# Side-chain choices in a nanobody for a PqqD family chaperone

The target is a PqqD family peptide modification chaperone.

Target sequence: MSKFIMRHPDLLAVPMDGDLVMMSISQGRYYGINPVGAIIWETLQTPQTMEQLYQAVVAEFAVDAETCANDVQSFITQLLDAQIVQYA

Starting nanobody, numbered sequentially along the chain: QVQLQESGGGLVQAGGSLRLSCAASGRTLVLDTMGWYRQAPGKERELVATINVRGRTNYADSVRGRFTIARDNAKNTVYLQMNSLNPEDTAVYYCNARDGFWSGEDAKNYWGQGTQVTVSS

Predicted structure:
């Protein structure tokens, strides 16, 4: 059984030339997100499990799941710590 | 510990070719944007070429058509093929890996130690 991850409601996001710029109202800062991170954010338009997130990276970038799973997990942990995403 | 190791630099006559290699350890580069930068004495470091996670390349105008960046994800290695070299290409060349998830201050950003390329006239 897997927990669902969803966007935190206090984020403002603006696309910029294939990158994403997000501003956290609660943290009072902004974040720059490169294309791999941006795909994850787009997938999170609806709540997703960790497995669904790394499958989205696999599909978009033609990498295998073993190669990307740890990096995706680390990124999601950083997003959780920054309150950019939350568990549903 | 992440380490980028450049090789393939050296002395070459104008008009010649060199191929630089950058091998990584401690990190799988498949989701990084890889790049080559160079710094000539008395100048700021400048972009030479990048290749992103999708294989899209960008080149500085001064090297377009002469240099080719390529990645071999299975060997965890990126290359720079440099053709038609001229003395103005003389510089220390640095390999760079940039995090494909974050940009700006939150991005992990890794540099090699550099390899000297010297082009004699």
């Amino acid at each position: 059984m897997s927990k669902f991850i969803m966007r935190h409601p206090d984020l403002l996001a603006v696309p910029m030339d294939g990158d994403l710029v997000m501003m956290s109202i609660s943290q009072g800062r902004y974040y720059g997100i490169n294309p791999v991170g941006a795909i994850i954010w787009e997938t999170l338009q609806t709540p997703q499990t960790m497995e669904q997130l790394y499958q989205a990276v696999v599909a978009e970038f033609a990498v295998d799941a073993e190669t990307c799973a740890n990096d995706v997990q680390s990124f999601i942990t950083q997003l959780l710590d920054a309150q950019i995403v939350q568990y549903a | 510990q992440v380490q980028l190791q450049e090789s393939g630099g050296g002395l070459v006559q104008a008009g010649g070719s060199l191929r630089l290699s950058c091998a990584a350890s401690g990190r799988t580069l498949v989701l990084d944007t890889m790049g080559w930068y160079r710094q000539a004495p008395g100048k700021e470091r400048e972009l030479v070429a990048t290749i992103n996670v999708r294989g899209r390349t960008n080149y500085a105008d001064s090297v377009r058509g002469r240099f080719t960046i390529a990645r071999d994800n299975a060997k965890n290695t990126v290359y720079l093929q440099m053709n038609s070299l001229n003395p103005e290409d003389t510089a220390v060349y640095y390999c760079n890996a940039r995090d494909g998830f974050w940009s700006g201050e939150d991005a992990k950003n890794y540099w090699g130690q550099g390899t000297q390329v010297t082009v004699s006239s």

All structures and binding effects described here come from computation, not from experiment.

## Step 1

Q: The starting binder is the first template, or best design so far. What do L31K in CDR1 and F101V and D106Y in CDR3 do to it?

A: Predicted affinity decreases sharply, and the variant cannot be placed reliably. In the template, L31 lies against target V36, V57, F61, V63 and C68, F101 against target V36, I40, D71, V72 and F75, and D106 forms a salt bridge with target R29. Adding charge to a greasy patch, shrinking a hydrophobic side chain and removing an ion pair could each contribute.

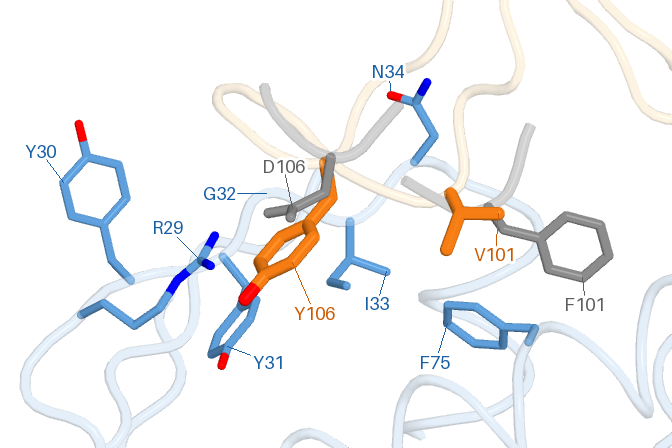
F101V and D106Y are overlaid on the template's pose near target R29, N34 and F75, with old side chains gray, new ones orange and target residues blue. Dashes in these pictures mark polar contacts in a single prediction; the text counts only contacts that most of the models share.

## Step 2

Q: How does the binder respond to R54G in CDR2?

A: The replacement is predicted to be harmless. R54 touches target E60 and F61 and makes a salt bridge with E60, while glycine keeps no lasting contact. That ion pair seems to add little, perhaps because water competes for both charges. The template stays.

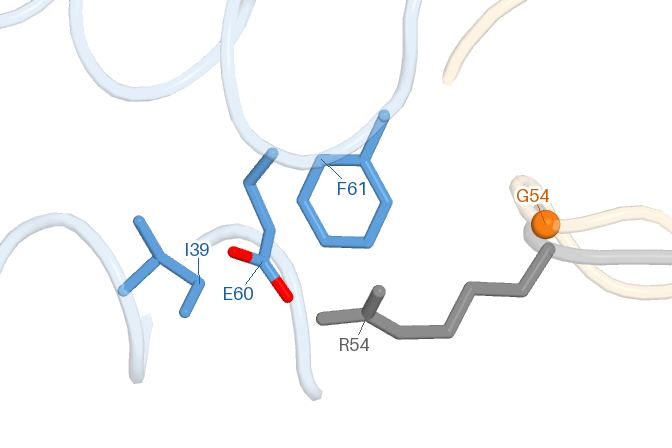
R54G is shown with target I39, E60 and F61.

## Step 3

Q: What follows from G100H, F101L and S103N, all in CDR3?

A: The modelled interface deteriorates greatly, leaving the binder's position uncertain. In the template, binder G100, F101 and S103 hydrogen-bond backbone to backbone with target V36, N34 and G32, respectively. Changing all three may disturb the loop's fit along this stretch.

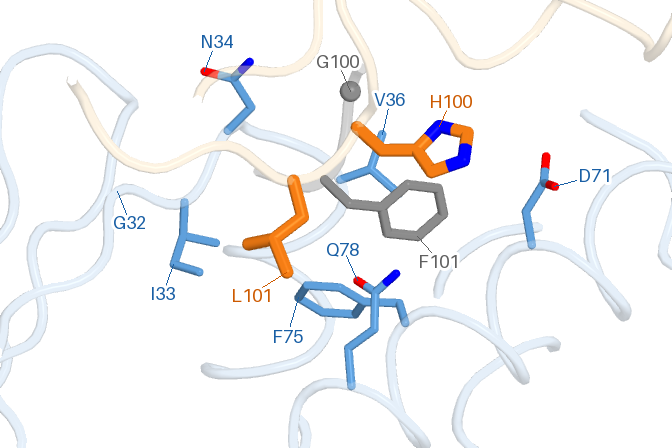
F101L and G100H are laid onto the template's pose beside target N34, V36 and F75.

## Step 4

Q: What is the effect of combining V30I in CDR1, R54M in CDR2 and F101W in CDR3?

A: The combination is computed to be unfavorable. Binder residue 30 keeps target V63 but loses T67, and M54 keeps target F61 but loses E60. W101 retains the phenylalanine's contacts and adds target G37. Since losing E60 costs little in step 2, a poorer fit at 30 or 101 is plausible, though neither is isolated.

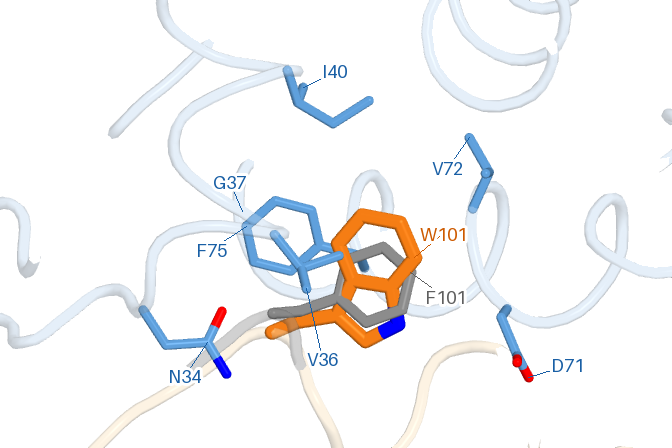
F101W is shown among target V36, G37, I40 and F75.

## Step 5

Q: How does CDR3 fare with G100W, F101M and W102N?

A: These replacements are expected to reduce affinity severely, and no dependable binding geometry emerges. The template's W102 rests against target Y31, I33, F75, Q78, L79 and I84 and hydrogen-bonds to Q78. Small, polar asparagine is unlikely to cover that largely hydrophobic surface, and the changes at 100 and 101 may compound the loss.

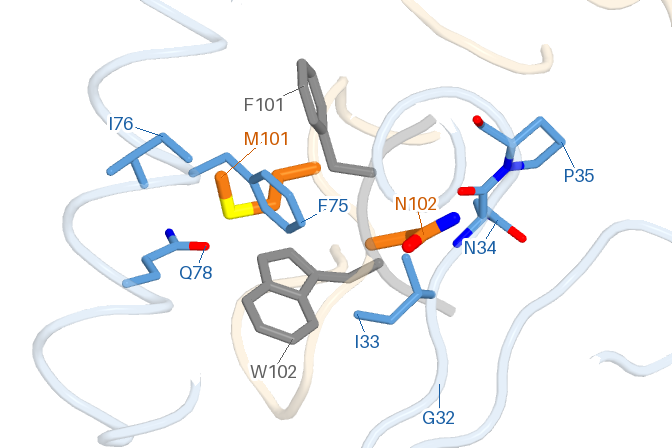
F101M and W102N are superimposed on the template's pose near target I33, F75 and Q78.

## Step 6

Q: What does F101Q do by itself in CDR3?

A: It is predicted to be harmful, and the model cannot settle on a placement. The original ring nestles against target V36, I40, V72 and F75. Glutamine's amide probably finds too little there to repay the cost of leaving water.

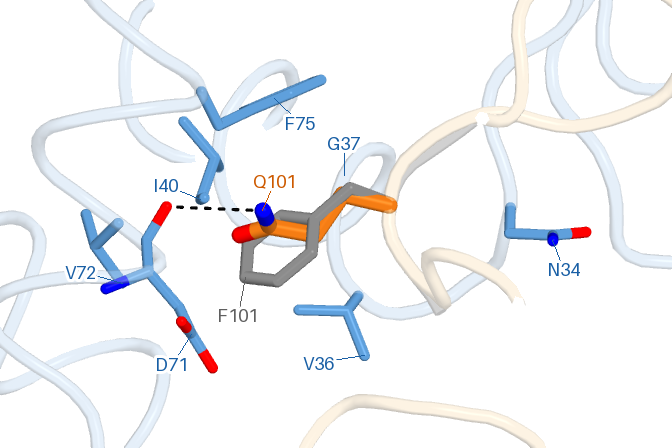
F101Q is shown with target V36, I40, V72 and F75.

## Step 7

Q: What happens with L31F in CDR1 plus D99R and S103N in CDR3?

A: Predicted affinity decreases. Binder F31 keeps the leucine's hydrophobic partners and gains a backbone hydrogen bond to target N34, while N103 bonds to target D19. However, binder residues 99 and 102 lose their backbone bonds to N34, and G100 loses its bond to target V36. The weakened CDR3 network may outweigh the gains.

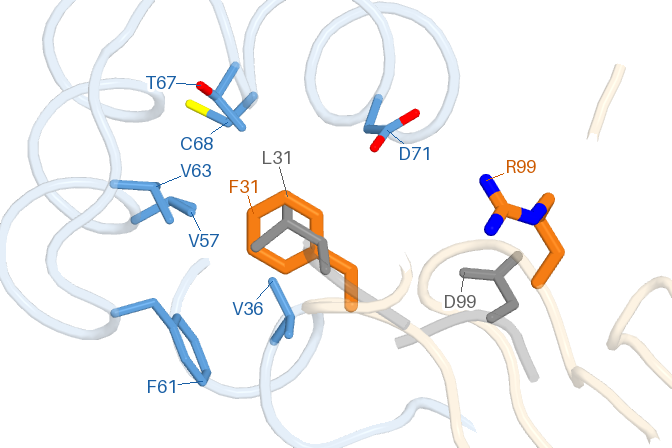
L31F and D99R are shown with target V36, F61, V63 and D71.

## Step 8

Q: How do V53I in CDR2 and F101L in CDR3 compare with the template?

A: The pair is computed to be unfavorable. Binder I53 keeps target F61 but loses V36. L101 holds its backbone bond to target N34, yet trades V36, I40, D71 and V72 for Q78 and L79, retaining F75. Both side chains remain hydrophobic, so the problem may be the surface they leave uncovered around target V36.

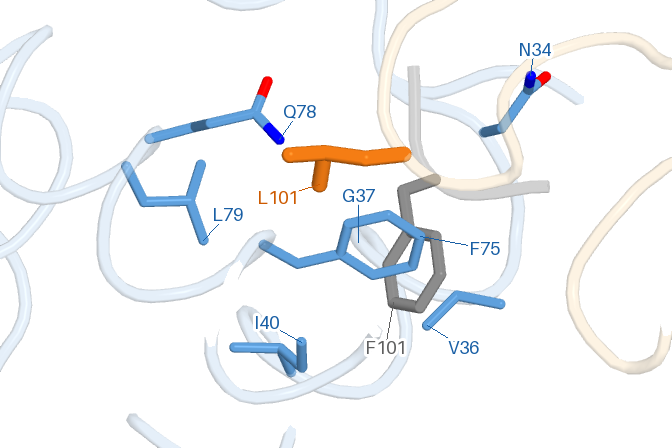
F101L is shown near target V36, F75, Q78 and L79.

## Step 9

Q: What does R54T change in CDR2?

A: Predicted affinity is essentially unchanged. Threonine gives up the salt bridge to target E60 and only grazes F61, while binder S103 picks up a hydrogen bond to target D19. As with glycine, the arginine appears dispensable. The template is kept.

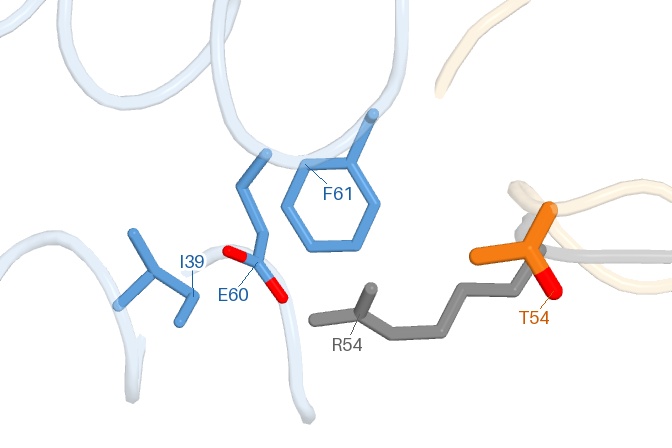
R54T is shown beside target E60 and F61.

## Step 10

Q: What results from F101R alone in CDR3?

A: The replacement is predicted to be very harmful, with no trustworthy bound arrangement. The phenylalanine borders target D71, which might seem to invite a positive charge, but its other side-chain partners are hydrophobic. Burying arginine among them probably costs more than an ion pair could return.

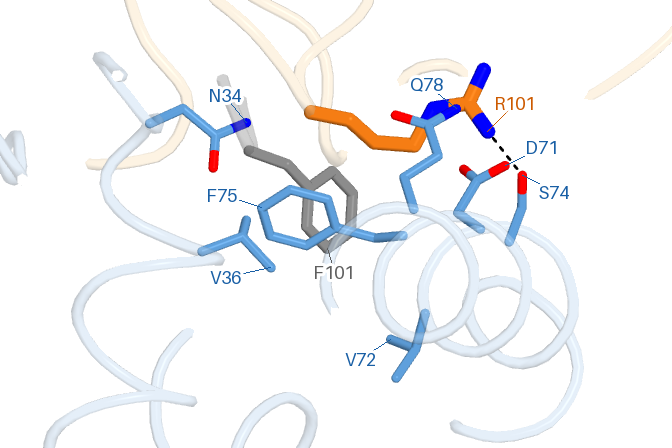
F101R is shown with target V36, D71, V72 and F75.

## Step 11

Q: How does the interface respond to V53W in CDR2 and S103Q in CDR3?

A: The modelled interface deteriorates, and the docking becomes ambiguous. In the template, V53 sits against target V36 and F61, and S103 hydrogen-bonds to the backbone of target G32 and I33. Either larger side chain might fit poorly, but there are no reliable new contacts to tell which.

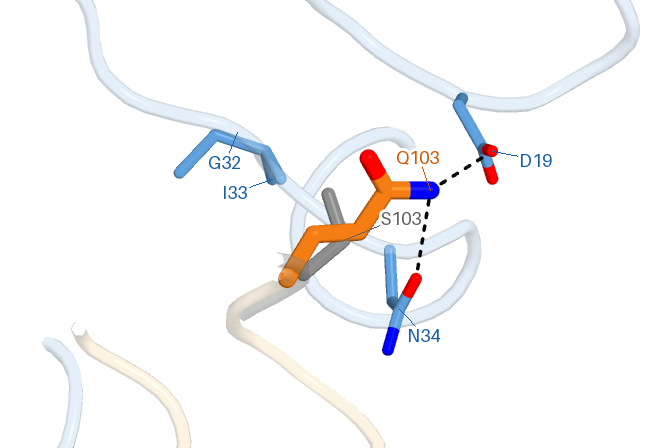
S103Q is shown with target D19, G32, I33 and N34.

## Step 12

Q: What comes of L31Q in CDR1 together with G100K in CDR3?

A: The pair is expected to reduce affinity. Binder K100 gains a salt bridge with target D71, and its backbone bonds to N34 instead of V36. But Q31 merely brushes the hydrophobic patch that leucine covers, and binder W102 loses its backbone bond to N34. The ion pair apparently cannot make up for these losses.

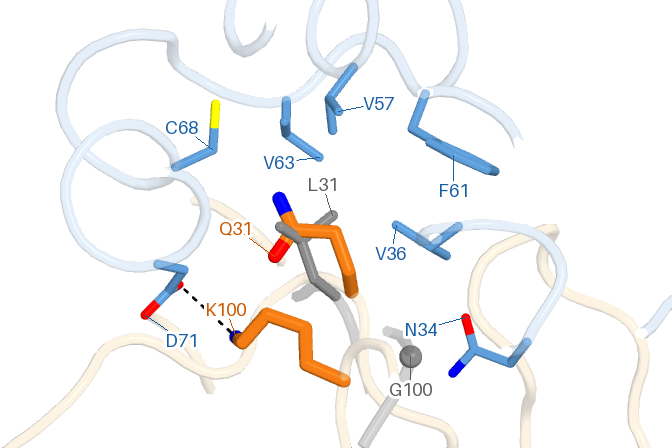
L31Q and G100K are shown with target V36, V57, F61 and D71.

## Step 13

Q: What do F101G and S103G do to CDR3?

A: They are computed to be strongly unfavorable, and the binder finds no well-defined position. The replacements remove the ring that meets target V36 and F75 and the hydroxyl that bonds to the backbone of target I33. Glycines may also make the loop more costly to order.

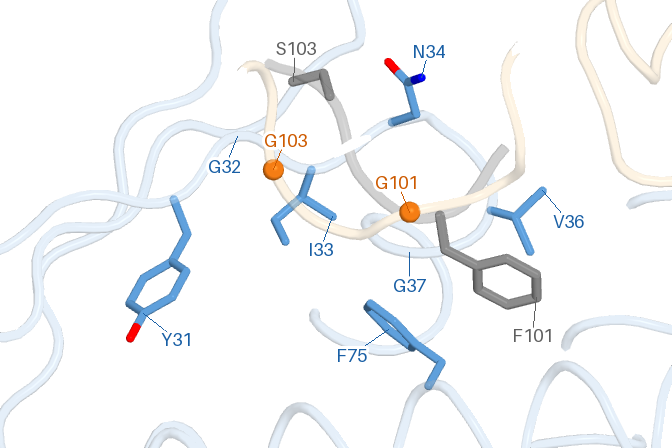
F101G and S103G are overlaid on the template's pose near target G32, I33 and F75.

## Step 14

Q: How does F101L fare when paired with S103F in CDR3?

A: Predicted affinity decreases steeply, and the complex is too uncertain to assign contacts. Leucine may again leave the phenylalanine's site underfilled, as in step 8. A rigid ring at binder position 103 could also crowd target G32 and I33, which serine approaches closely.

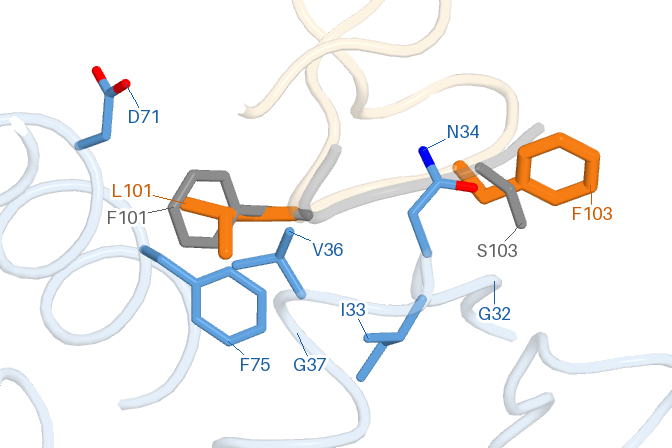
F101L and S103F are shown with target G32, I33, V36 and F75.

## Step 15

Q: What is the effect of R54Y in CDR2?

A: The modelled interface improves. Tyrosine keeps arginine's contact with target E60 and F61, swaps the salt bridge for a hydrogen bond to E60, and reaches target P35. Aromatic rings pack well against proline and phenylalanine, which may explain a gain that glycine and threonine do not offer. R54Y joins the template.

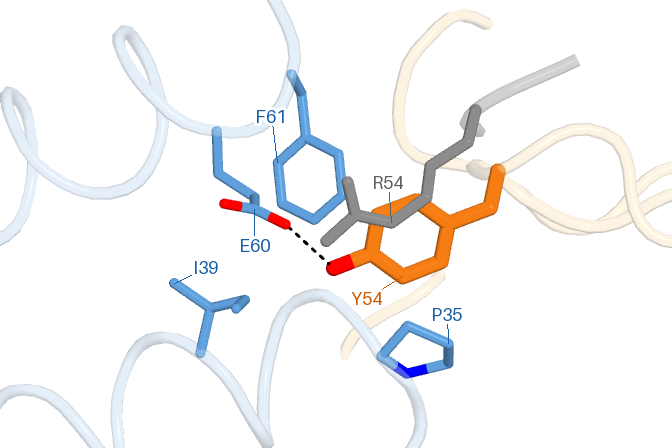
R54Y is shown with target P35, E60 and F61.

## Step 16

Q: What does L29F in CDR1 do to the updated template?

A: It is computed to be neutral. Neither leucine nor phenylalanine makes a persistent target contact here. Binder V53 and Y54 lose touch with target P35, and G100 loses a backbone bond to target G37, with little net effect. The template retains L29.

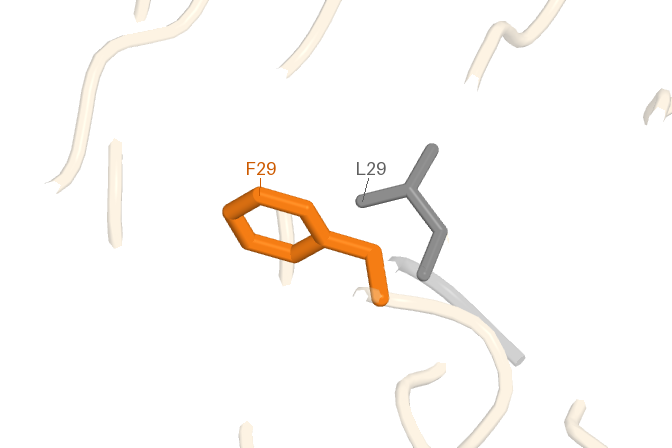
L29F is shown, with no target residue close enough to draw.

## Step 17

Q: What happens when L29F in CDR1 accompanies F101P and W102F in CDR3?

A: The set is expected to enhance affinity. Binder P101 keeps the backbone bond to target N34 and lies against F75, Q78 and L79, leaving V36, I40 and V72. F102 retains most of tryptophan's packing, though not its hydrogen bonds. In CDR1, F29 skims target D71, and L31 gains target D71 and F75.

Leucine at 101 has the same partners in step 8, so these contacts alone do not explain the gain. Proline may stiffen the loop in a useful shape, but no replacement can be credited individually. All three enter the template.

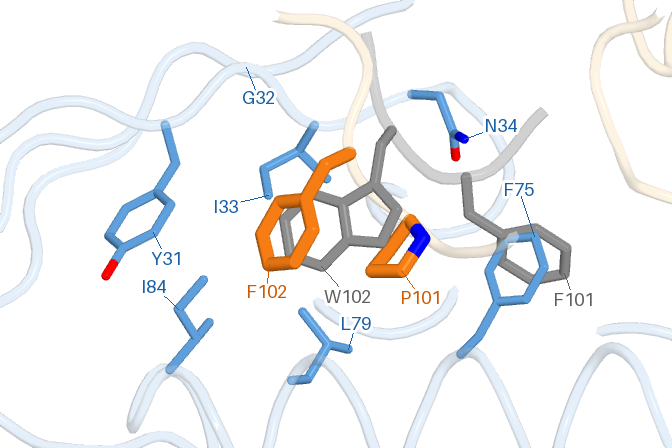
W102F and F101P are shown with target Y31, I33, F75 and L79.

## Step 18

Q: What follows from T28A in CDR1 and S103I in CDR3?

A: Predicted affinity increases. Binder T28 hydrogen-bonds to the backbone of target T67, whereas A28 nestles against T67 and C68 and uses its own backbone to bond with target V63, D64 and D71. I103 loses serine's side-chain hydrogen bonds but keeps the backbone bond to target G32 and lies against D19, G32 and N34.

CDR1 also rearranges: F29 now meets target V36, V57 and F61, while V30 loses target V63 and T67, and L31 loses V36. This reseating may underlie the gain, though the replacements are not tested separately. Both are carried forward.

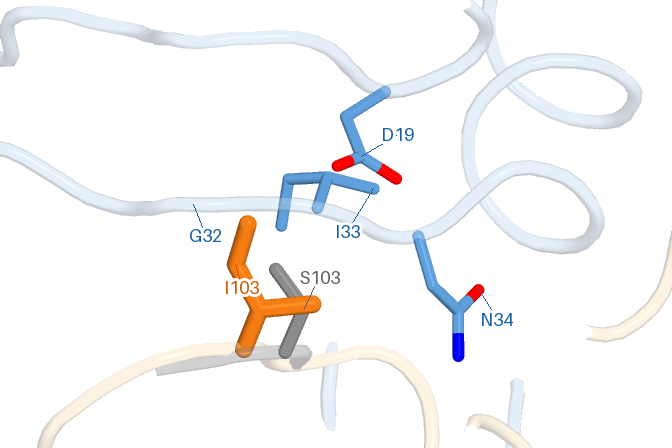
S103I is shown with target D19, G32 and N34.

## What the target wants from a binder

The best design overall comes from step 18 and carries T28A, L29F, R54Y, F101P, W102F and S103I. Its interface is modelled with confidence, and its predicted affinity is far higher than that of the starting binder.

Final sequence: QVQLQESGGGLVQAGGSLRLSCAASGRAFVLDTMGWYRQAPGKERELVATINVYGRTNYADSVRGRFTIARDNAKNTVYLQMNSLNPEDTAVYYCNARDGPFIGEDAKNYWGQGTQVTVSS

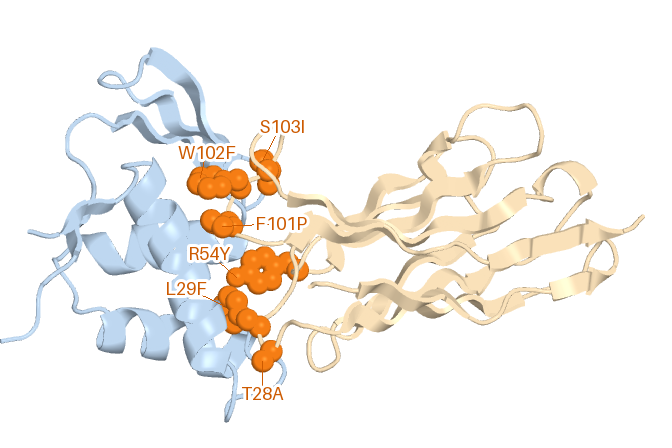
The whole final complex shows the target in pale blue, the binder in pale orange and side chains that differ from the start as orange spheres.

The predictions favor hydrophobic cover for target V36, V57, F61, V72 and F75. Binder L31 and F101 share this job at first, and F29 takes it over once both loops have changed. Binder V53 and an aromatic Y54 cover target P35 and F61, while an aromatic residue at 102 suits target Y31, I33 and L79. Proline at 101 and isoleucine at 103 are favored in the combinations tested.

Backbone hydrogen bonds hold the loops alongside these patches: binder 101 and 103 pair with target N34 and G32, and a small A28 pairs with target V63 and D64. Binder R27 and D106 form salt bridges with target D71 and R29, although their individual value is untested.

The predictions argue against polar or charged side chains at binder 101 and, less directly, at 31 and 102. They also discourage vacating the hydrophobic patch without another residue to cover it, or counting on a salt bridge to repay lost packing.